The target was a bacterial DUF4911 domain-containing protein, and the sequence used may represent a single domain of it. Its binding site consisted mainly of helical surface with adjoining loops, presenting a mixture of aromatic, aliphatic and polar side chains. All structures and binding outcomes described here were computed, with none measured by experiment.

Target sequence: MRQTGKYLLSIDRKEICYLQWIIESYDGMASMRTINPINGEIEISIAPCCREDILSLIKSLQEEGSIHINKEKLY

Starting binder sequence: GPPMTLALFLKEVFEKAMEKGSLSKKEVNDMVDAGFADPDIQKQLGKNADALKAEFKRLVNAVPDDEVTPKDFANIFREIYRYRVRLKNQ

In silico complex, binder last:
Amino acid sequence: MRQTGKYLLSIDRKEICYLQWIIESYDGMASMRTINPINGEIEISIAPCCREDILSLIKSLQEEGSIHINKEKLY
Amino acid sequence: GPPMTLALFLKEVFEKAMEKGSLSKKEVNDMVDAGFADPDIQKQLGKNADALKAEFKRLVNAVPDDEVTPKDFANIFREIYRYRVRLKNQ
């Protein structure tokens, strides 16, 4: 199973607040910090045991139109 | 407009709660009834729609106060997404 430590996203900046609240509800599994609020750049740190759950959540949010990801990079 | 999805519906509820500070349980239950009646939501969730609607209402009604806050919604949404995954795996 691939281990994901950092997930760098560029999203619509208006969605940062919403995503922050969602990620914070996953306390202990993931955390989020804003790298550049003007450009919508954020970083999600994901605990190794929780990678599939968090990535599945983000994919669902994107596919269903609740967040708009312009760029993404997994480390 | 664009097809409604569960994630878009949840975002709309969250944004209304942010705008007003909170929503009453009655307001939220009414929004859930209307949202889950949407044919796009029914089609997306299929056989799981009724179970997810019931779980959403259960979680809302379990909030201690009549007012449901954005923090409450974030916790509710987490549990809804977890329950949805569990239903898909059955």

The starting design was a 90-residue minibinder that met the target chiefly through helices 1 and 5. Helix 1 and the preceding loop faced target E15, Y18, W21, L61 and the stretch from E64 to S66. Helix 5 lay across target W21, I22, S25, Y26, L57 and L61. Each step made one substitution in the current lead, meaning the best design up to that point.

Step 1 introduced A17->I in binder helix 1, and benchmarked against the starting design, the variant ranked far higher for predicted binding. Neither alanine nor isoleucine made a persistent target contact here, although binder P70 gained contact with target W21, and binder F77 with target L61. The larger, branched side chain may have improved packing within the binder and so adjusted how helix 5 was presented. I17 was carried forward.

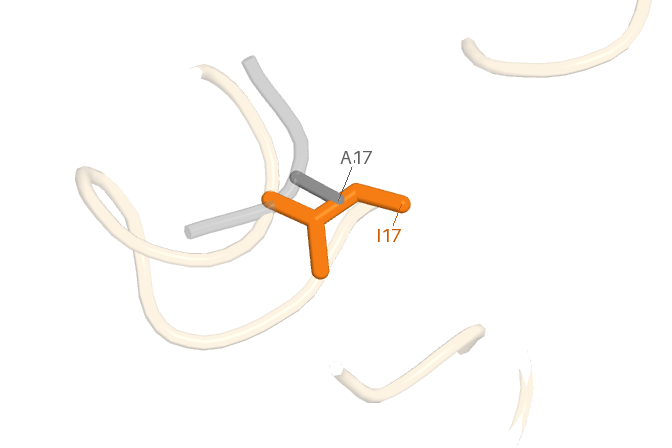
Binder A17->I is shown with the old side chain in gray and the new one in orange; target residues, blue in close-ups, are too distant to appear here. Throughout, dashed lines are the polar contacts of just the one model drawn; only those that persist from model to model count as bonds in the text.

Step 2 tested R78->K in binder helix 5, and in the model the variant seemed to bind less strongly than the current lead. Like arginine, lysine hydrogen-bonded to the backbone of target S25 and rested against target S25 and Y26. The charge and contacts were preserved, leaving the decline unexplained, and R78 was retained.

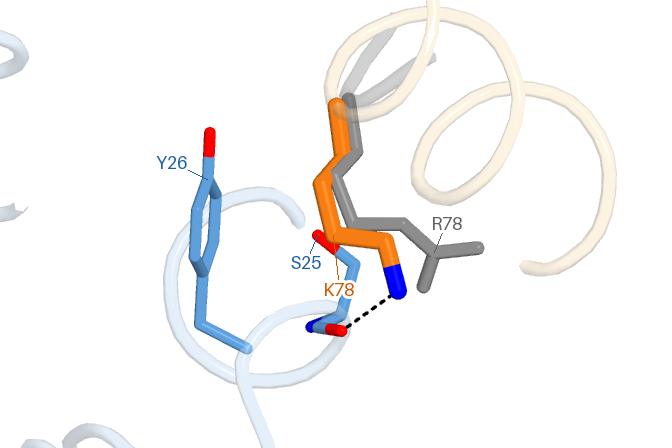
Binder R78->K is shown beside target S25 and Y26.

In step 3, A7->L in binder helix 1 was predicted to enhance affinity compared with the current lead. Alanine had touched only target E64, to which its backbone also hydrogen-bonded. Leucine kept those interactions, reached target S60 and L61, and added a backbone hydrogen bond to target S66. Elsewhere, new hydrogen bonds joined binder T5 to target E64, and binder Y81 to the backbone of target S56 and L57. The longer aliphatic side chain probably filled space that alanine had left open, and L7 was carried forward.

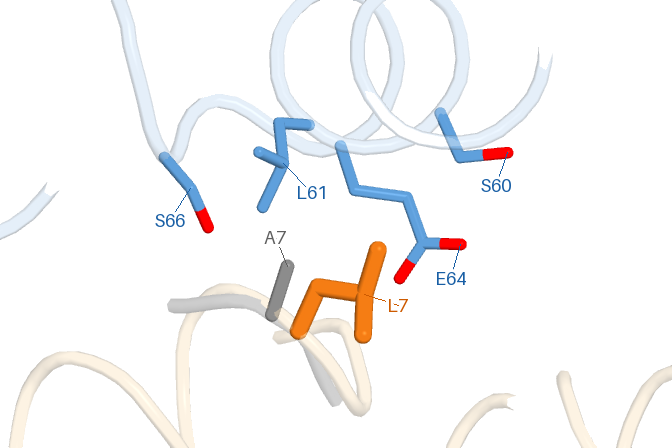
Binder A7->L is shown with target S60, L61, E64 and S66.

Relative to the current lead, F77->G in step 4 greatly weakened the computed association. Phenylalanine had projected from binder helix 5 against target I22, whereas the glycine variant could not be placed reliably on the target. Removing the ring probably left a gap beside a hydrophobic surface, and glycine's flexibility may also have destabilized the helix. The substitution was dropped.

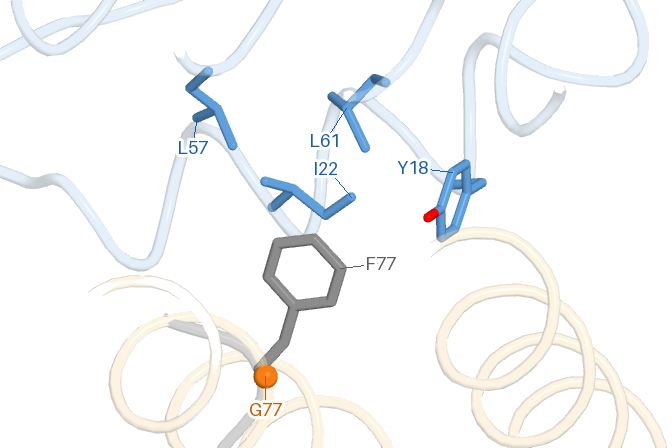
Binder F77->G is laid onto the earlier design's pose, with target Y18, I22, L57 and L61.

According to the model, K11->Y in step 5 likely diminished binding by a wide margin against the current lead. On binder helix 1, lysine had formed a salt bridge with target E15, contacted target Y18 and S66, and hydrogen-bonded to the S66 backbone. No dependable binding arrangement emerged with tyrosine. Lysine's flexible chain and terminal positive charge plausibly served these partners together in a way that a neutral ring could not, and K11 stayed.

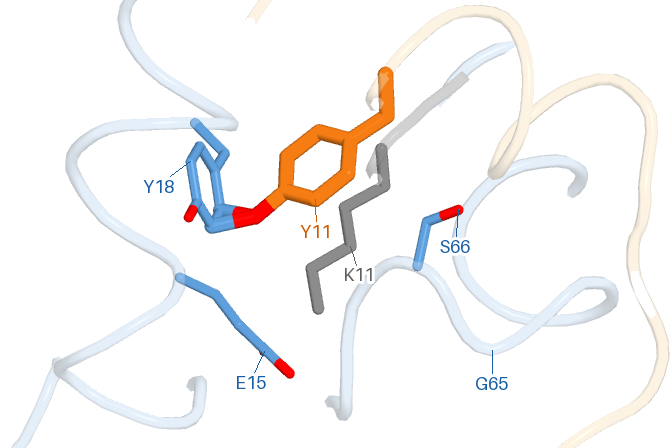
Binder K11->Y is shown among target E15, Y18, G65 and S66.

Step 6 placed A74->N in binder helix 5, and set against the current lead, the variant ranked far lower for predicted binding. The alanine methyl group had sat against target W21, while with asparagine the geometry of the complex was uncertain. A larger, polar amide may have been hard to accommodate so close to the indole ring. Alanine was kept.

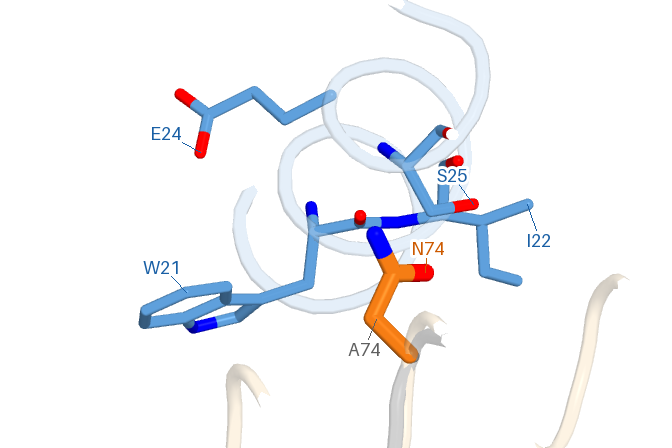
Binder A74->N is superimposed on the earlier design's pose, near target W21, I22, E24 and S25.

With T5->K in step 7, the modelled variant appeared to bind much less strongly than the current lead. Threonine, in the loop before binder helix 1, had lain against target E64 and hydrogen-bonded to both its side chain and its backbone. The lysine variant had no well-defined placement, despite offering a charge complementary to glutamate. This suggested that threonine's short reach and hydrogen-bonding geometry mattered more than charge, and T5 remained.

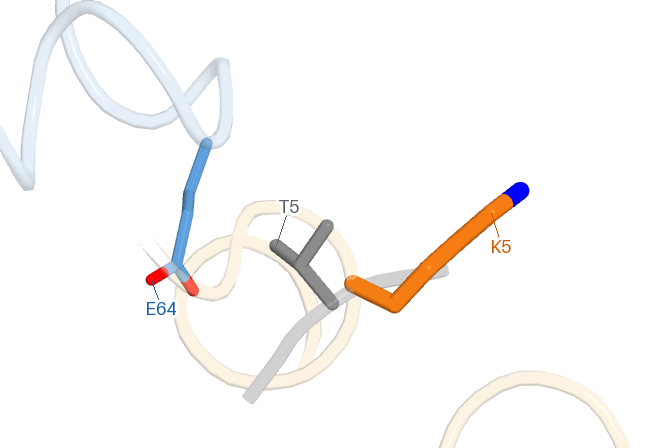
Binder T5->K is overlaid on the earlier design's pose beside target E64.

In step 8, L8->N in binder helix 1 was predicted to reduce affinity sharply compared with the current lead. Leucine had contacted G65 in a target loop, and the model could not position the asparagine variant with confidence. Because glycine leaves the main chain accessible, leucine may have provided a nonpolar cover that the shorter amide could not. The lead kept L8.

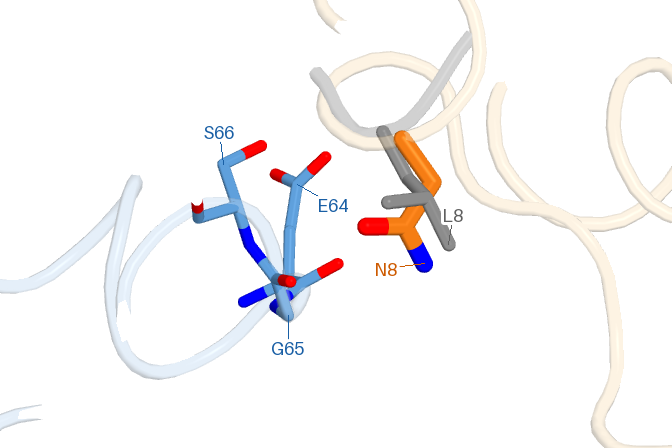
Binder L8->N is laid onto the earlier design's pose, alongside target E64, G65 and S66.

Step 9 returned to binder helix 1 with L7->H, which greatly weakened the predicted association relative to the current lead. Histidine still touched target S60, L61 and E64, kept the backbone hydrogen bond to E64, and added a hydrogen bond to S60. However, the backbone bond to target S66 disappeared, as did hydrogen bonds from binder T5 to the target E64 side chain and from binder Y81 to target S60. A flat, polar ring apparently fitted beside target L61 less well than leucine, which was retained.

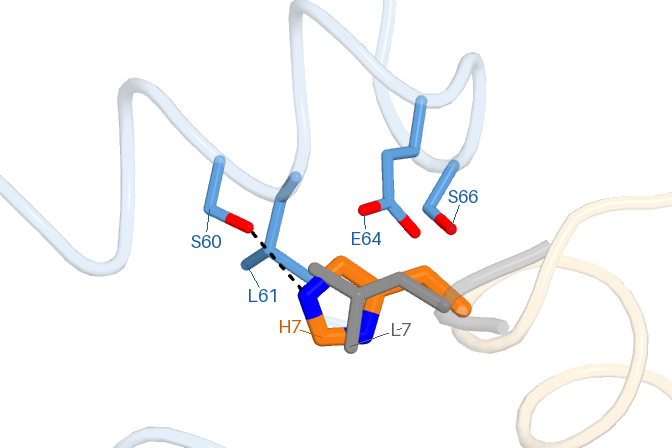
Binder L7->H is shown against target S60, L61, E64 and S66.

The model indicated that R78->M in step 10 likely had little effect on binding compared with the current lead. Methionine gave up arginine's interactions with target S25, kept contact with target Y26, and reached from binder helix 5 to target I22 and L57. Binder F14 and F77 gained contacts with target I22 and Y18, respectively, while binder Y81 lost hydrogen bonds to target S60 and the S56 backbone. Added nonpolar contact may have offset the polar losses, so a positive charge did not appear essential here. The lead was unchanged.

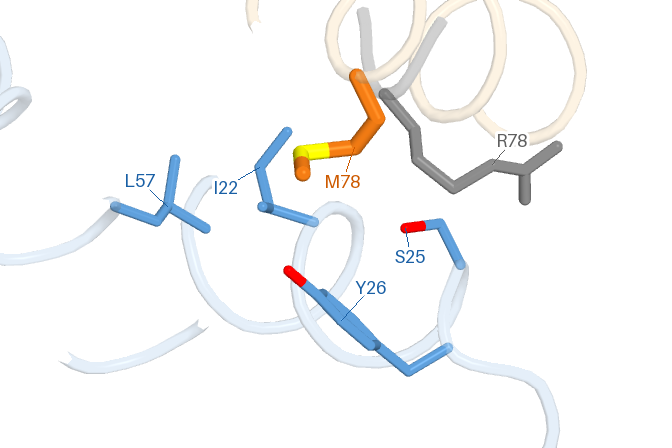
Binder R78->M is shown with target I22, S25, Y26 and L57.

Step 11 made F77->H in binder helix 5, and benchmarked against the current lead, the variant ranked higher for predicted binding. Histidine preserved phenylalanine's contact with target I22 and added both packing and a hydrogen bond with target Y18. Binder T5 lost its hydrogen bond to the target E64 side chain, binder R78 its packing against target S25, and binder Y81 its hydrogen bond to target S60. The imidazole probably suited this site because it retained a ring for packing while offering a polar partner to the tyrosine hydroxyl. H77 was carried forward with I17 and L7.

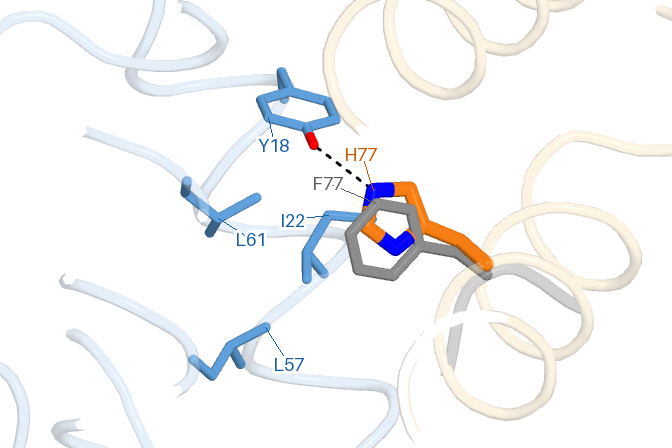
Binder F77->H is shown among target Y18, I22, L57 and L61.

After L6->H in step 12, the modelled variant seemed to bind about as strongly as the current lead. Leucine, at the start of binder helix 1, had only grazed target E64, and histidine hydrogen-bonded to that residue through its backbone. Binder K71 and R78 gained contacts with target W21 and S25, respectively, and binder Y81 exchanged a hydrogen bond to the target L57 backbone for one to target S60. Side-chain identity appeared to matter little at position 6, and the substitution was not adopted.

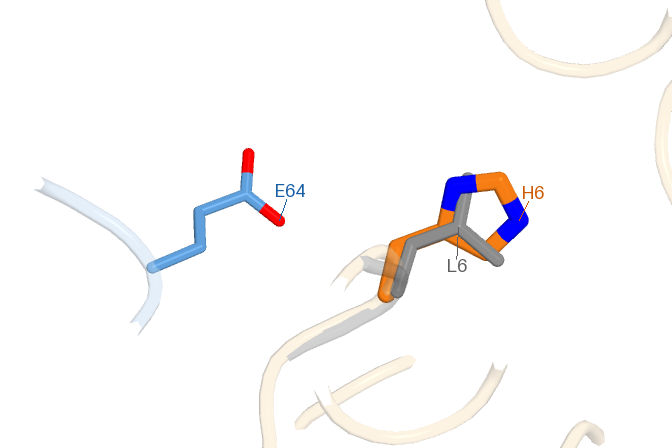
Binder L6->H is shown next to target E64.

In step 13, P70->L in binder helix 5 was predicted to preserve the affinity of the current lead. Both residues rested against target W21, with leucine adding a backbone hydrogen bond to it. Binder T5 regained a hydrogen bond to target E64, and binder L8 traded its backbone bond to target S66 for contacts with target E64 and G65. Binder H77 lost its packing against target Y18. These shifts apparently balanced out, and proline stayed.

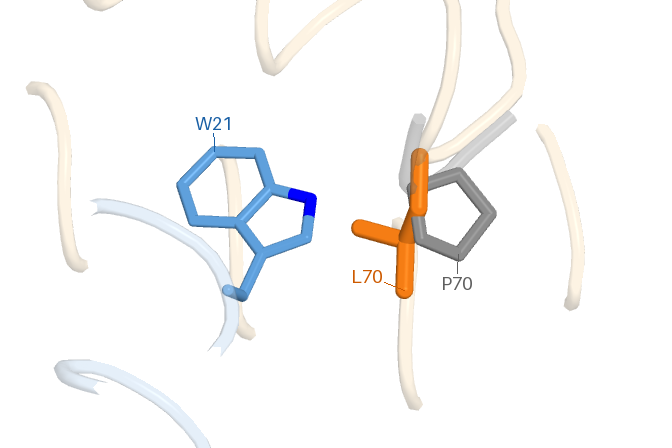
Binder P70->L is shown beside target W21.

Relative to the current lead, K11->V in step 14 severely weakened the modelled association. Lysine had linked binder helix 1 to target E15, Y18 and S66, and the valine variant yielded no reliable complex. Valine is short and uncharged, with no side-chain hydrogen-bond donor. Together with the tyrosine result, this pointed to a need for lysine's reach and charged tip, and K11 was again kept.

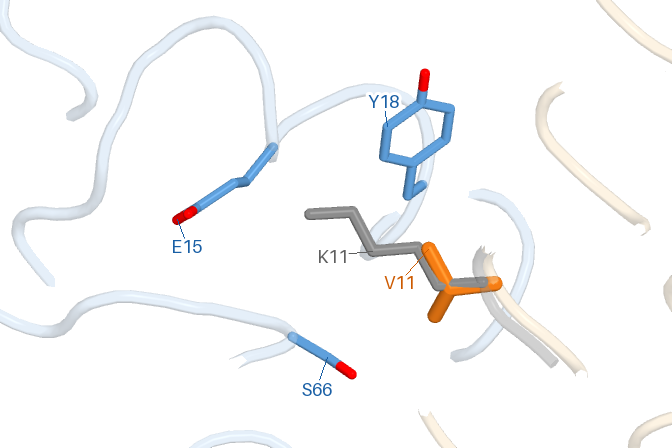
Binder K11->V is shown with target E15, Y18 and S66.

By the model's account, P70->A in step 15 likely left binding at the level of the current lead. Alanine maintained proline's contact with target W21, and neighboring K71 on binder helix 5 also came to touch that ring. The similar results for proline, leucine and alanine suggested tolerance of nonpolar side chains of varied size. P70 remained in the lead.

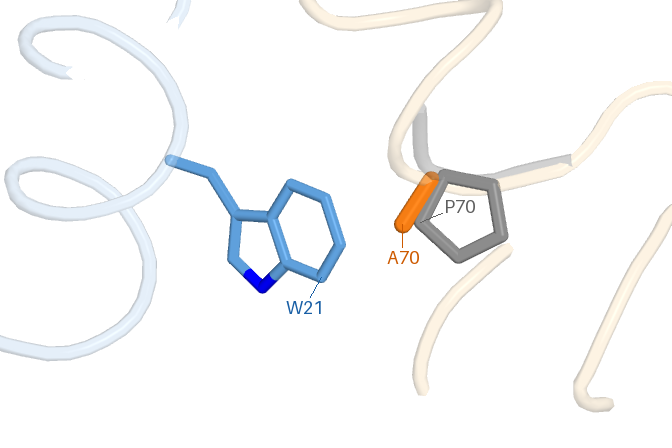
Binder P70->A is shown against target W21.

Step 16 introduced A49->L in binder helix 4, and the variant ranked about equally with the current lead for predicted binding. Neither residue engaged the target consistently. The extra hydrophobic bulk presumably lay where it had little influence on the interface, and it was not carried forward.

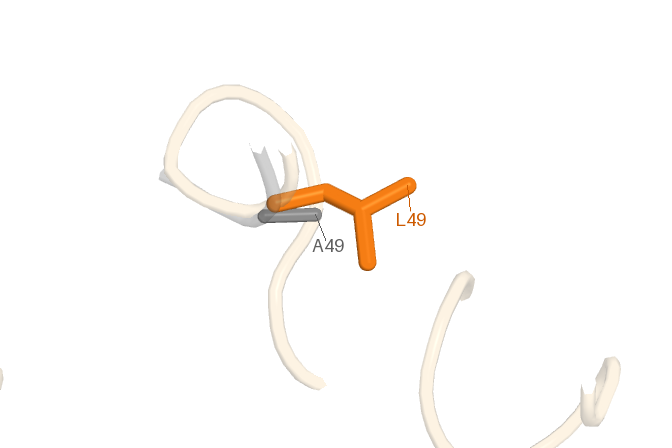
Binder A49->L is shown with no target residue near enough to be drawn.

Step 17 reversed a charge on binder helix 5 with R82->E, and in the model the variant seemed to bind about as tightly as the current lead. Arginine had lain against target Y26, whereas glutamate hydrogen-bonded to it. Binder K71 also gained contact with target W21, and binder R78 with target S25. Tyrosine offers both a ring and a hydroxyl, so one kind of interaction may have replaced the other at little cost. R82 was retained.

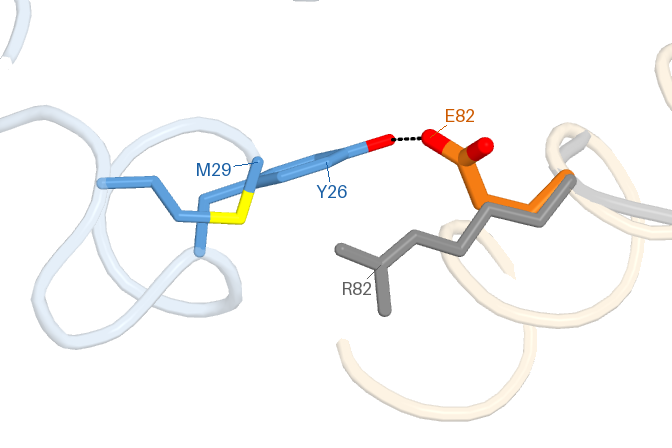
Binder R82->E is shown near target Y26 and M29.

In step 18, F14->Y in binder helix 1 was predicted to maintain affinity compared with the current lead. Both rings contacted target Y18 and W21, and the added hydroxyl found no hydrogen-bonding partner on the target. Around target W21, binder F73 gained contact and binder P70 switched from packing to a backbone hydrogen bond. Binder T5 gained a hydrogen bond to target E64, while binder L8 lost its bond to target S66 and binder H77 its packing against target Y18. The shared aromatic ring probably did the same work in both designs, and F14 stayed.

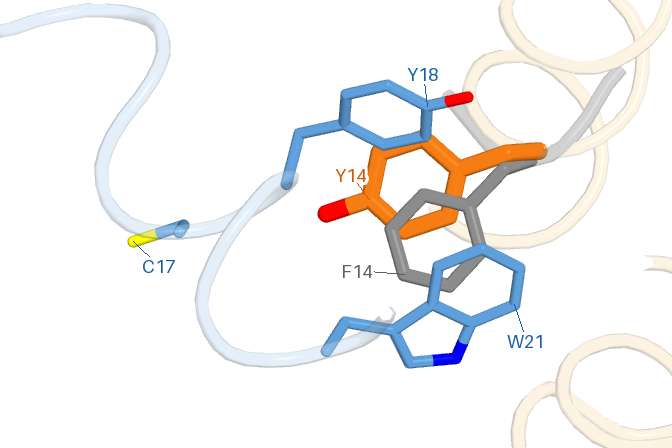
Binder F14->Y is shown with target C17, Y18 and W21.

Relative to the current lead, Y81->V in step 19 did not appreciably alter the computed association. Valine on binder helix 5 kept contact with target L57 but lacked tyrosine's hydrogen bonds to the backbone of target S56 and L57. Binder A74 meanwhile gained a backbone hydrogen bond to target S25. Tyrosine's bonds thus appeared dispensable or replaceable when the nonpolar contact persisted. The substitution was not adopted.

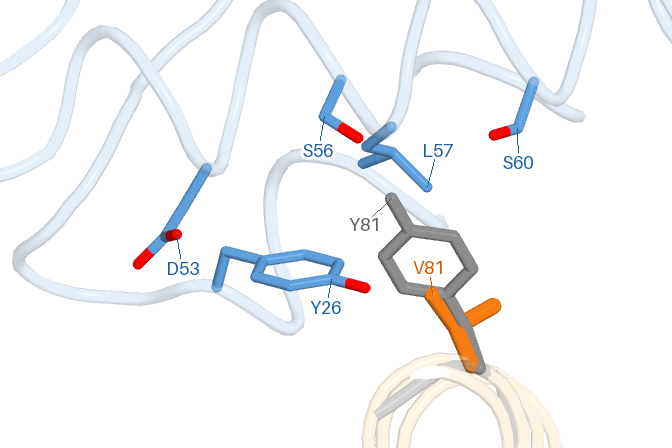
Binder Y81->V is shown among target Y26, D53, S56, L57 and S60.

The best design overall combined A17->I, A7->L and F77->H. It ranked far above the starting design for predicted binding, and its interface was modelled with confidence.

Final binder sequence: GPPMTLLLFLKEVFEKIMEKGSLSKKEVNDMVDAGFADPDIQKQLGKNADALKAEFKRLVNAVPDDEVTPKDFANIHREIYRYRVRLKNQ

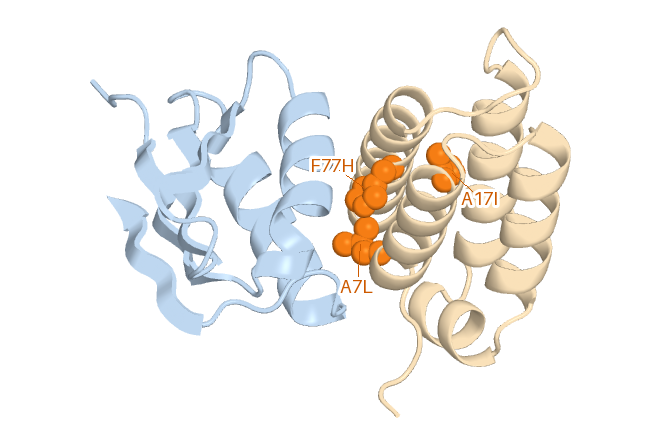
The whole final complex is shown with the target in pale blue, the binder in pale orange and the side chains that differ from the start as orange spheres.

Taken together, the predictions favored a binder that combined close nonpolar packing with well-placed polar groups. In and just before binder helix 1, they favored threonine at position 5 to hydrogen-bond with target E64, leucines at 7 and 8 along the target's S60 to S66 stretch, and lysine at 11 to pair with target E15. Isoleucine was strongly preferred to alanine at 17, probably through an indirect effect. In binder helix 5, they favored a small alanine at 74 against target W21, and at 77 a ring able both to contact target I22 and to hydrogen-bond with target Y18. Binder Q44 and R84 also engaged target E64 but were not varied.

The predictions tolerated either phenylalanine or tyrosine at binder position 14, arginine or methionine at 78, and the alternatives tested at 6, 49, 70, 81 and 82. They argued against lysine at 5 or 78, histidine at 7, asparagine at 8 or 74, uncharged tyrosine or valine at 11, and glycine in place of the ring at 77.